User: The target is a cupin domain-containing protein from the FCB group: MLVKEARDVRPQPVHDEGAANVRMAVLIGPDEGAPNFVMRRIELDAQGHTPYHSHPWEHVVFVLEGLGVLRGEKGDLPLSPGDSAFVPPGEVHQFVAAEESPLTFLCTIPKR

The starting nanobody, numbered sequentially along its chain, is: EVQLVESGGGLVQAGGSLRLSCVASGITSSESQTAWYRQPPGNERDWVATIHLDSTVYADSVKGRFTVSRDNAKNTLYLQMNSLEPEDTATYYCWDKQVRIWGQGTLVTVSS

In silico complex, binder last:
Amino acid sequence: MLVKEARDVRPQPVHDEGAANVRMAVLIGPDEGAPNFVMRRIELDAQGHTPYHSHPWEHVVFVLEGLGVLRGEKGDLPLSPGDSAFVPPGEVHQFVAAEESPLTFLCTIPKR
Amino acid sequence: EVQLVESGGGLVQAGGSLRLSCVASGITSSESQTAWYRQPPGNERDWVATIHLDSTVYADSVKGRFTVSRDNAKNTLYLQMNSLEPEDTATYYCWDKQVRIWGQGTLVTVSS
């Protein structure tokens, strides 16, 4: 078993189409020997956002800091520290930081 | 006992303005995550805006028209509503995430 200090994992810019001002750090995943899940810290600068998209796997999310919204086809759901969020497989979604606040959250996805 | 009390609702013409107040008792609001929600007649409660520390985030339908502010000395959260439209007609509630309580609501009616 292992324990890692999350602040020791340097986040890398996300250059995916439709992403803006997003960084990601893989905290626990295949390199640590995790067979089923990848836990990532996602960091959005103010006004930053992930792509508006869908995919066949789910997201399980826990908000660490800041403010933002989880945007879907039916509108926006607020995100603030201590919130859990679930994005079902196939559901259109986008994480968006507030105009004057960053948004940082843990995002766990299944290993593919 | 912890309470939230909304006030300031009423009848206003389209294009008009109102300021709602949410007075908290039994908690210190300066560090809480507090939000405004609204319930249009015959519909579910919709998120309007959230304030956490000094940062705010707004639903798209009210962005640019509504402003949240806080007076910590009075333990009061404000919602300044400008350029009101008939679609803004609803009972407005404040929500405190720390203590997980709603206020009683204040009715806003926007006439055309």

Advisor: All structures and binding effects discussed here are computed predictions, not measurements.

User: The first trial is Lys97Val in CDR3. The lysine forms a salt bridge with target Asp83 and hydrogen bonds to Ser80 and the Pro81 backbone. Does this raise, lower or preserve predicted binding?

Advisor: It lowers it sharply, leaving no reliable bound pose. Valine is short and uncharged, so it probably cannot replace any of those bonds.

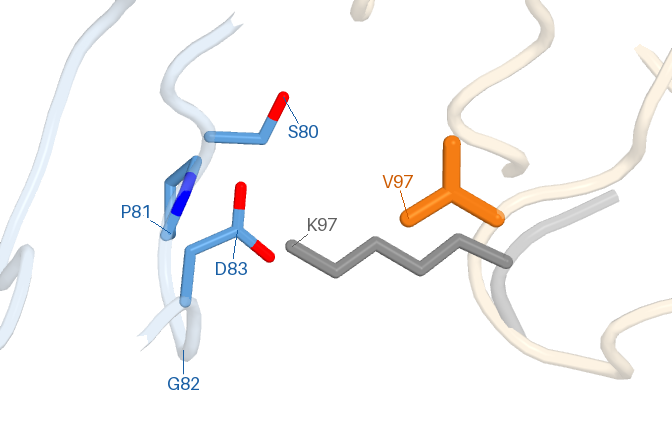
Lys97Val beside target Ser80, Pro81 and Asp83, with the old side chain gray, the new one orange and target residues blue. Dashes in these pictures mark polar contacts in a single prediction; a bond that most other predictions lack is treated as absent in the text.

User: Binder Ser55 in CDR2 only grazes target Leu67, Glu100 and Ser101. If we make Ser55Pro, do we lose affinity?

Advisor: Yes, predicted affinity falls steeply, and the binder cannot be placed with confidence. Such light contacts hardly explain that, but proline may distort the loop.

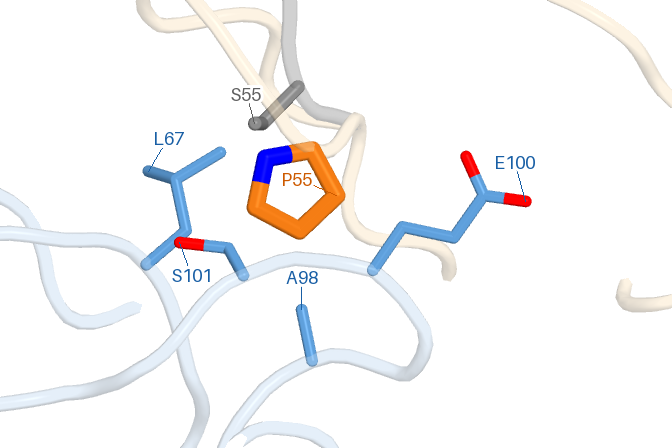
Ser55Pro, overlaid on the earlier pose, near target Leu67, Glu100 and Ser101.

User: Is binding better after Lys97Gln, which replaces the lysine bonded to target Ser80, Pro81 and Asp83?

Advisor: No, it is predicted to be far worse, with no dependable pose. Glutamine can donate hydrogen bonds, so lysine's charge or reach seems to matter.

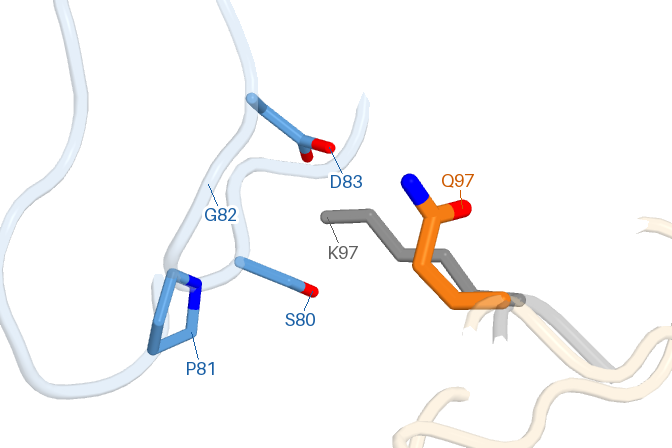
Lys97Gln beside target Ser80, Pro81 and Asp83.

User: Binder His52 in CDR2 rests against target Leu67 and Pro81. How does His52Tyr alter the interaction?

Advisor: The predicted interaction is enhanced, making this the best design so far. Tyrosine keeps both contacts and adds target Gly66, perhaps because its larger ring covers this nonpolar patch better. Binder Trp47, Thr50 and Ser55 gain contacts with target Asp76, Leu67 and Glu100, respectively, while binder Asp60 loses its salt bridge to target Arg71.

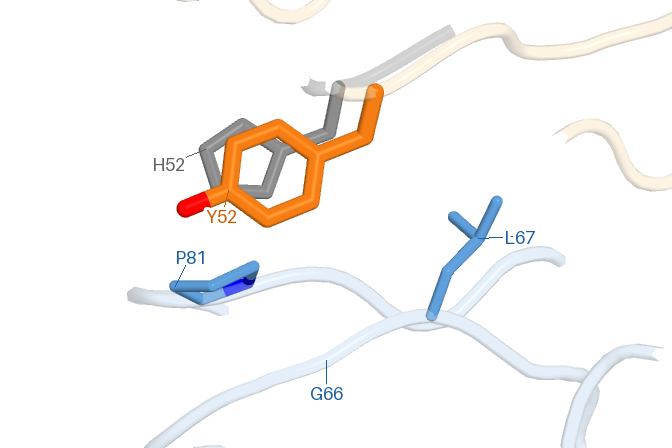
His52Tyr beside target Gly66, Leu67 and Pro81.

User: Binder Thr56 brushes target Leu67 and Ala98. Does Thr56Ser raise, lower or preserve binding?

Advisor: It roughly preserves predicted binding and is not carried forward. Serine makes the same faint contacts, suggesting that threonine's methyl group contributes little.

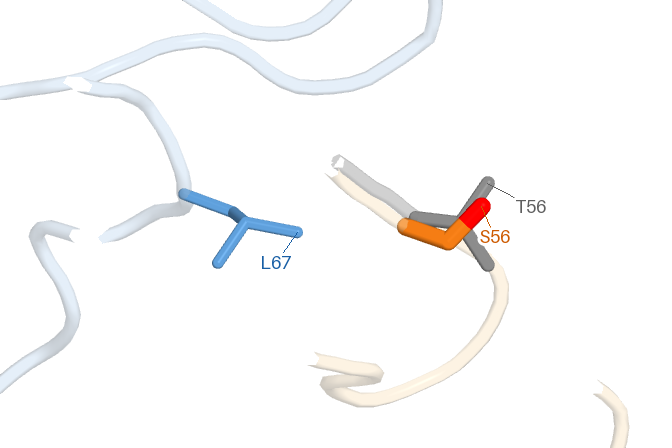
Thr56Ser near target Leu67.

User: Binder Ser55 now hydrogen bonds to the backbone of target Glu100. Do we lose affinity with Ser55Ala?

Advisor: No, we gain predicted affinity, and this becomes the best design so far. Alanine nestles against target Glu100 and Ser101. A methyl group may suit this loop better than a hydroxyl, which must shed water to form its bond.

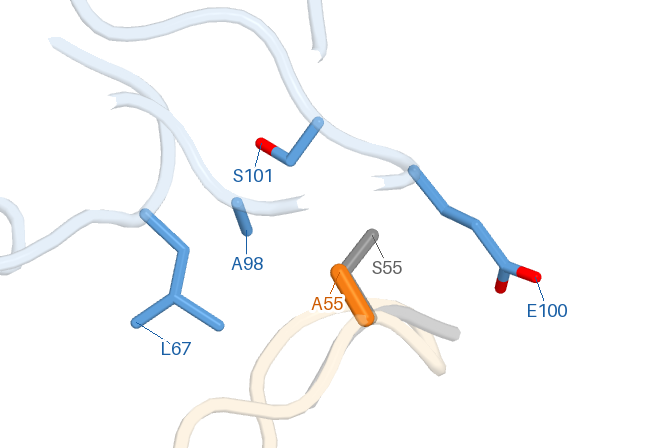
Ser55Ala beside target Glu100 and Ser101.

User: Next come Tyr52Phe, Asp54Lys, Ala55Gly and Val57Ile together. On the target, the tyrosine contacts Gly66, Leu67 and Pro81; the aspartate grazes Glu100; the alanine meets Glu100 and Ser101; and the valine covers Leu67, Gly68, Val69 and Ala98. Is binding better?

Advisor: No, it is predicted to be much worse. The pose shifts: phenylalanine meets target Leu67 and Ser80, isoleucine meets Leu67 and Pro78, and the lysine and glycine have no stable partners. CDR2's fit seems disrupted, though no single mutation can be blamed.

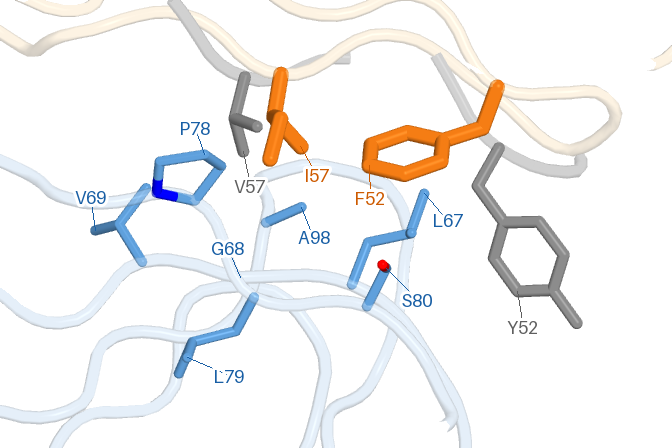
Val57Ile and Tyr52Phe near target Leu67, Pro78 and Ser80.

User: Binder Gln33 in CDR1 hydrogen bonds to target Ser80 and Pro81, while binder positions 55 to 57 lie along the target's Leu67 and Glu100 loops. How do Gln33Met, Ala55Met, Thr56Phe and Val57Phe together alter the interaction?

Advisor: The modelled interaction is greatly diminished, and no convincing pose emerges. Three larger side chains may crowd CDR2, and methionine lacks glutamine's bonding amide.

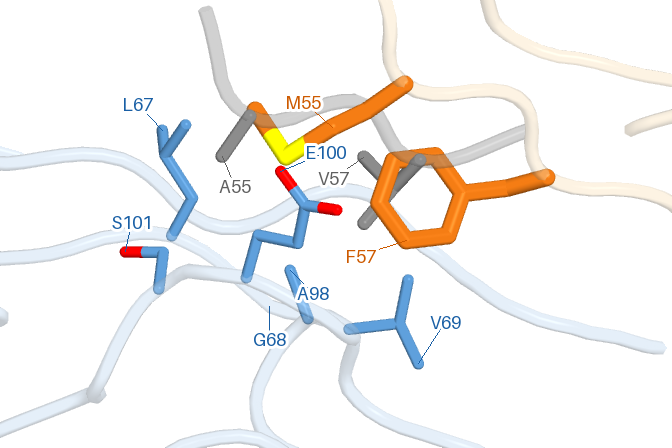
Val57Phe and Ala55Met near target Leu67, Val69, Ala98 and Glu100.

User: Gln33Asn, Tyr52Gln, Ala55Gly and Lys97His change the residues that bond to target Ser80, Pro81 and Asp83 and lie against Leu67 and Glu100. Does the set raise, lower or preserve binding?

Advisor: It lowers predicted binding severely, and the pose is uncertain. Losing the lysine could be enough, judging from its single mutations, but the others may contribute.

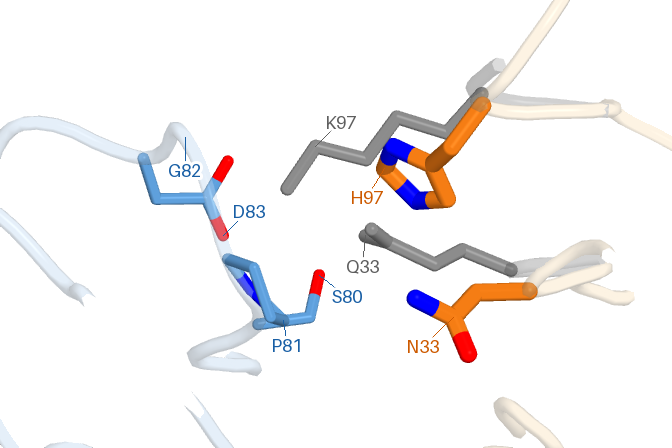
Lys97His and Gln33Asn, overlaid on the earlier pose, near target Ser80, Pro81 and Asp83.

User: If Lys97Asn alone replaces that partner of target Ser80, Pro81 and Asp83, do we lose affinity?

Advisor: Yes, predicted affinity falls. A pose survives, but asparagine only skims target Pro81 and Asp83, and binder Ala55 loses its packing with target Glu100. The missing salt bridge and hydrogen bonds are the likely cause. The contacts don't explain why asparagine costs less than glutamine did in the starting design.

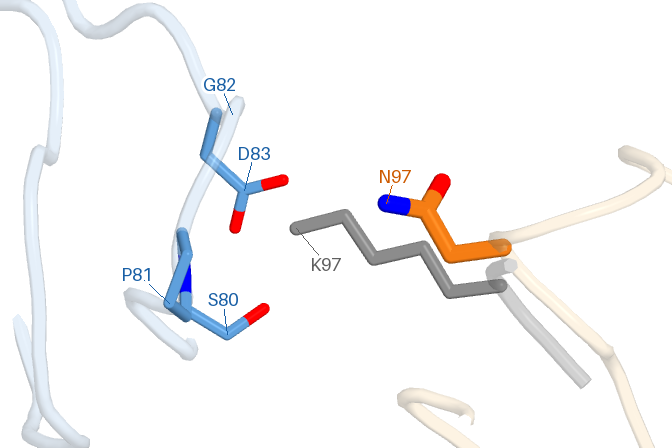
Lys97Asn beside target Ser80, Pro81 and Asp83.

User: Is binding better after Thr50Ser, Ala55Tyr, Thr56Ala and Val57Ala? Both threonines touch target Leu67, the second lightly; the alanine meets Glu100 and Ser101; and the valine spans Leu67 to Val69, plus Ala98.

Advisor: No, it is predicted to be worse. The new tyrosine reaches target Gly66, Leu67, Ser101 and Pro102, and the threonine replacements keep their contacts, but binder Ala57 retains only target Leu67. That lost packing may outweigh the gains, although this trial doesn't isolate it.

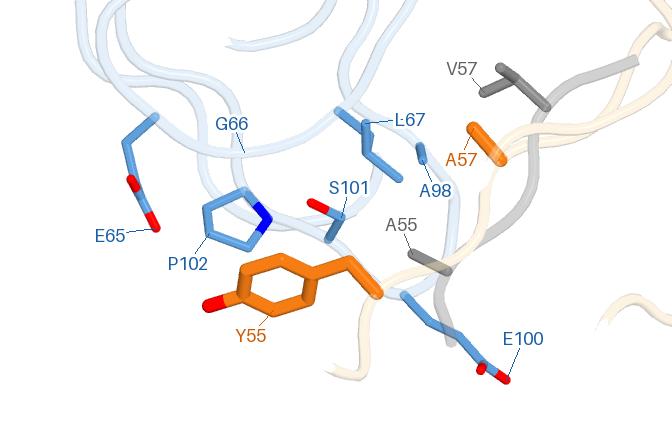
Ala55Tyr and Val57Ala near target Gly66, Leu67, Ala98 and Pro102.

User: How does Gln33Asp alter the interaction, given the glutamine's hydrogen bonds to target Ser80 and the Pro81 backbone?

Advisor: It leaves the predicted interaction about the same and is not adopted. Aspartate keeps only the bond to Ser80, so the backbone bond appears dispensable.

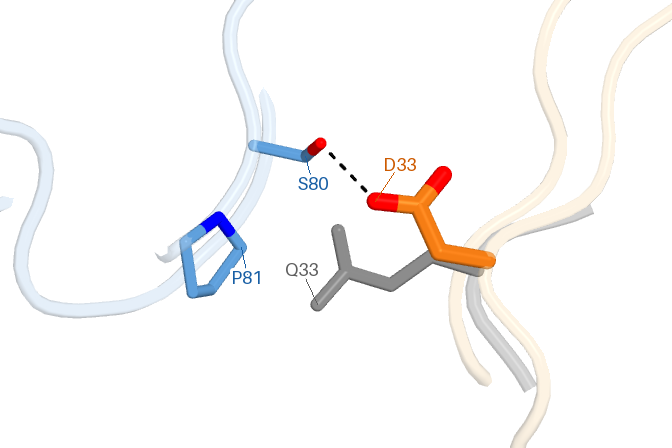
Gln33Asp beside target Ser80 and Pro81.

User: Tyr52Phe, Ala55Glu, Val57Ser and Lys97Asn change the residues facing the target's Leu67 and Glu100 loops and Asp83. Do they raise, lower or preserve binding?

Advisor: They lower predicted binding greatly, with no trustworthy pose. Lys97Asn is already unfavorable alone. In addition, glutamate may repel target Glu100, and serine offers less nonpolar surface than valine.

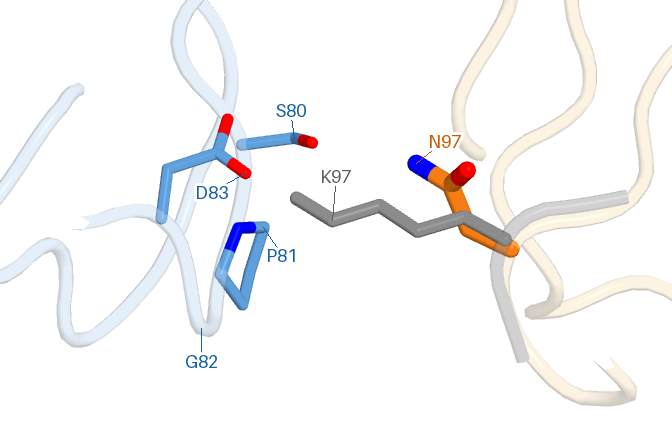
Lys97Asn in this variant, overlaid on the earlier pose, near target Ser80, Pro81 and Asp83.

User: Binder Glu31 in CDR1 has no lasting target contact. Does Glu31Gly cost affinity?

Advisor: No, predicted affinity is about the same, and the best design so far stands. Glycine has no steady partner either. Binder Tyr52 gains a hydrogen bond to target Glu65, without evident benefit.

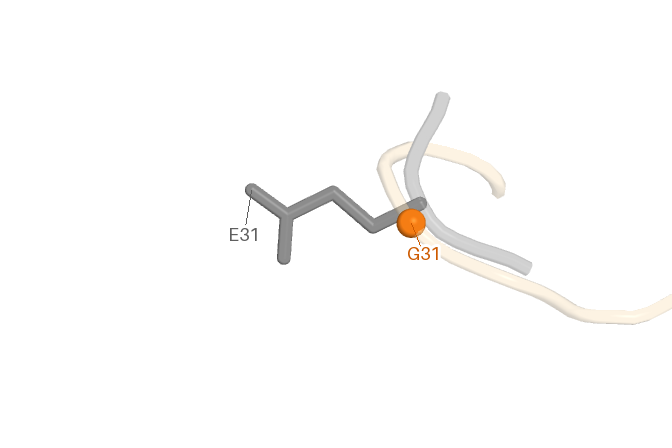
Glu31Gly, with no target residue close enough to draw.

User: Is binding better after Glu31Gly, Ser32Asp, Gln33Asp and Thr50Val? The first two positions lack steady contacts, the glutamine bonds to target Ser80 and Pro81, and the threonine touches Leu67.

Advisor: Better, yes, in the prediction, and this is now the best design so far. Valine lies against target Pro78, binder Asp33 just brushes target Ser80, and positions 31 and 32 remain unengaged. Binder Trp47 gains a hydrogen bond to the target's Asp76 backbone, and binder Tyr52 gains one to target Glu65. Nonpolar valine plausibly suits the proline ring, but neither Thr50Val nor Ser32Asp is tested alone, so the credit belongs to the set.

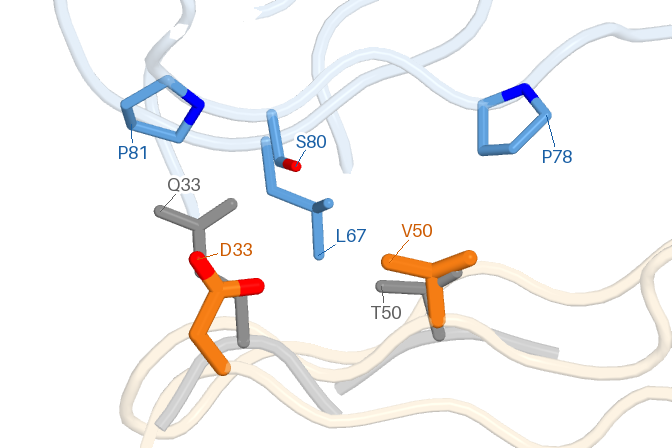
Thr50Val and Gln33Asp near target Leu67, Pro78, Ser80 and Pro81.

User: How do Leu53Val, Asp54Tyr, Thr56Ile and Val57Gly alter the interaction? The leucine grazes target Glu65, the aspartate has no stable partner, the threonine grazes Leu67, and the valine covers Leu67 to Val69 and Ala98.

Advisor: The predicted interaction is much diminished, and the binder has no clear placement. Glycine removes valine's packing and may loosen the backbone, though the other mutations could share the blame.

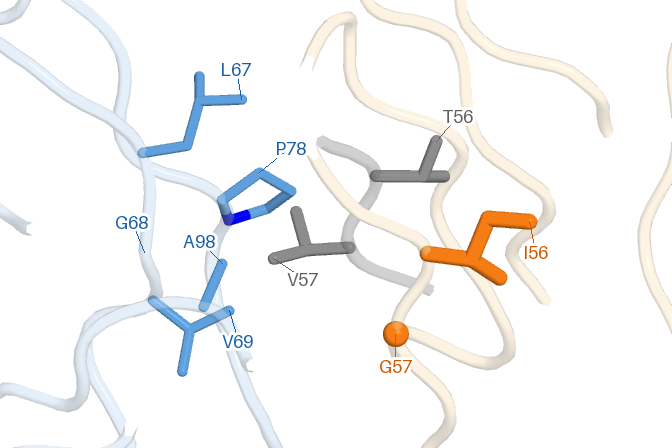
Val57Gly and Thr56Ile near target Leu67, Val69 and Ala98.

User: Does Val57Phe alone, at that same contact with target Leu67, Gly68, Val69 and Ala98, raise, lower or preserve binding?

Advisor: It lowers predicted binding drastically, with no credible pose. The ring is probably too large for the space valine occupies against the target strand.

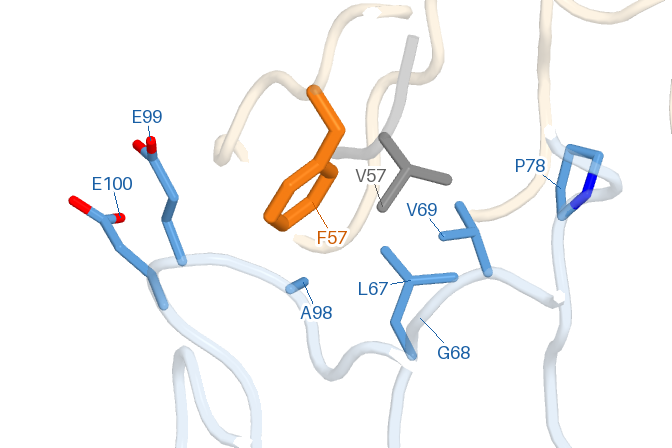
Val57Phe near target Leu67, Gly68, Val69 and Ala98.

User: Binder Asp54 makes no consistent target contact. If we make Asp54Ser, do we lose affinity?

Advisor: No, predicted affinity is essentially kept, though the mutation is not carried forward. Serine scarcely reaches target Glu100, suggesting a peripheral position.

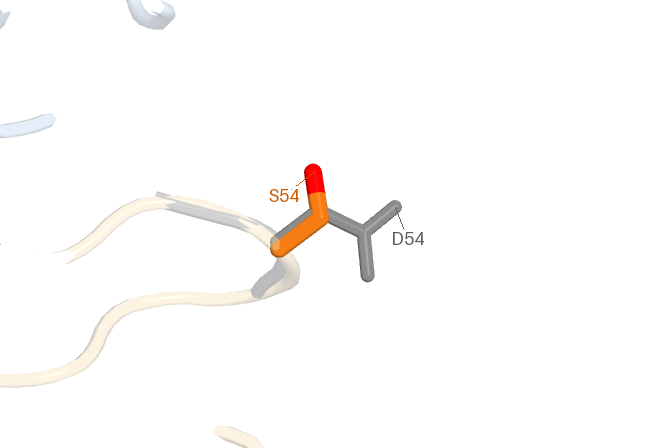
Asp54Ser, with no target residue near enough to show.

User: Binder Tyr52 hydrogen bonds to target Glu65 and lies against it, Gly66, Leu67 and Pro81. Is binding better after Tyr52Leu?

Advisor: No, it is predicted to be far worse, and the pose is unresolved. Leucine lacks both the flat ring and the hydroxyl, so hydrophobicity alone seems insufficient.

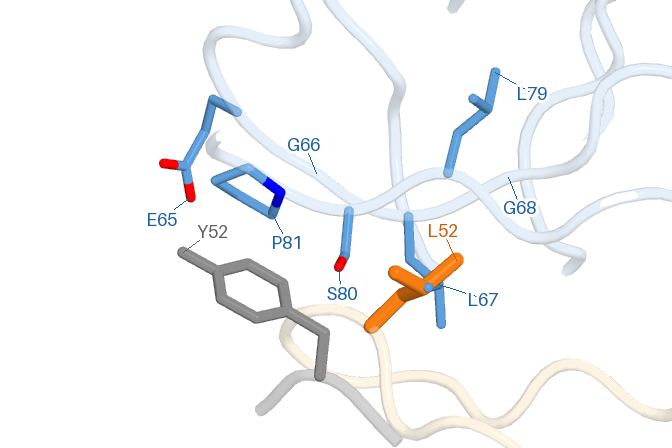
Tyr52Leu, overlaid on the earlier pose, near target Glu65, Gly66, Leu67 and Pro81.

User: Which design is best overall?

Advisor: The one carrying Glu31Gly, Ser32Asp, Gln33Asp, Thr50Val, His52Tyr and Ser55Ala. It is predicted to bind far better than the start, with a confidently modelled interface. Its sequence is: EVQLVESGGGLVQAGGSLRLSCVASGITSSGDDTAWYRQPPGNERDWVAVIYLDATVYADSVKGRFTVSRDNAKNTLYLQMNSLEPEDTATYYCWDKQVRIWGQGTLVTVSS

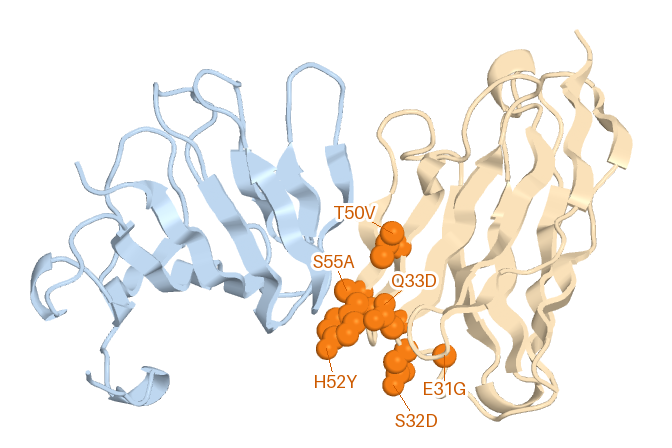
The whole final complex, with the target pale blue, the binder pale orange and side chains that differ from the start as orange spheres.

User: What does this target want from a binder?

Advisor: The predictions favor three anchors. Lysine at binder position 97 supplies a long, positive side chain for target Asp83, Ser80 and the Pro81 backbone. Tyrosine at 52 lays a ring over target Gly66, Leu67 and Pro81 and can bond to Glu65. Valine at 57 fits compactly against target Leu67 to Val69 and Ala98.

Around these, they favor a small alanine at 55 beside target Glu100. In the best design, binder Val50 and Trp47 also cover target Pro78, and binder Lys63 pairs with target Asp76. Binder positions 31, 33, 54 and 56 each tolerate the smaller residue tried alone there.

The predictions argue against replacing the binder's Lys97 or introducing leucine at 52, proline at 55 or phenylalanine at 57. Every trial that changes several CDR2 residues at once also fares worse, so they favor small steps in that loop.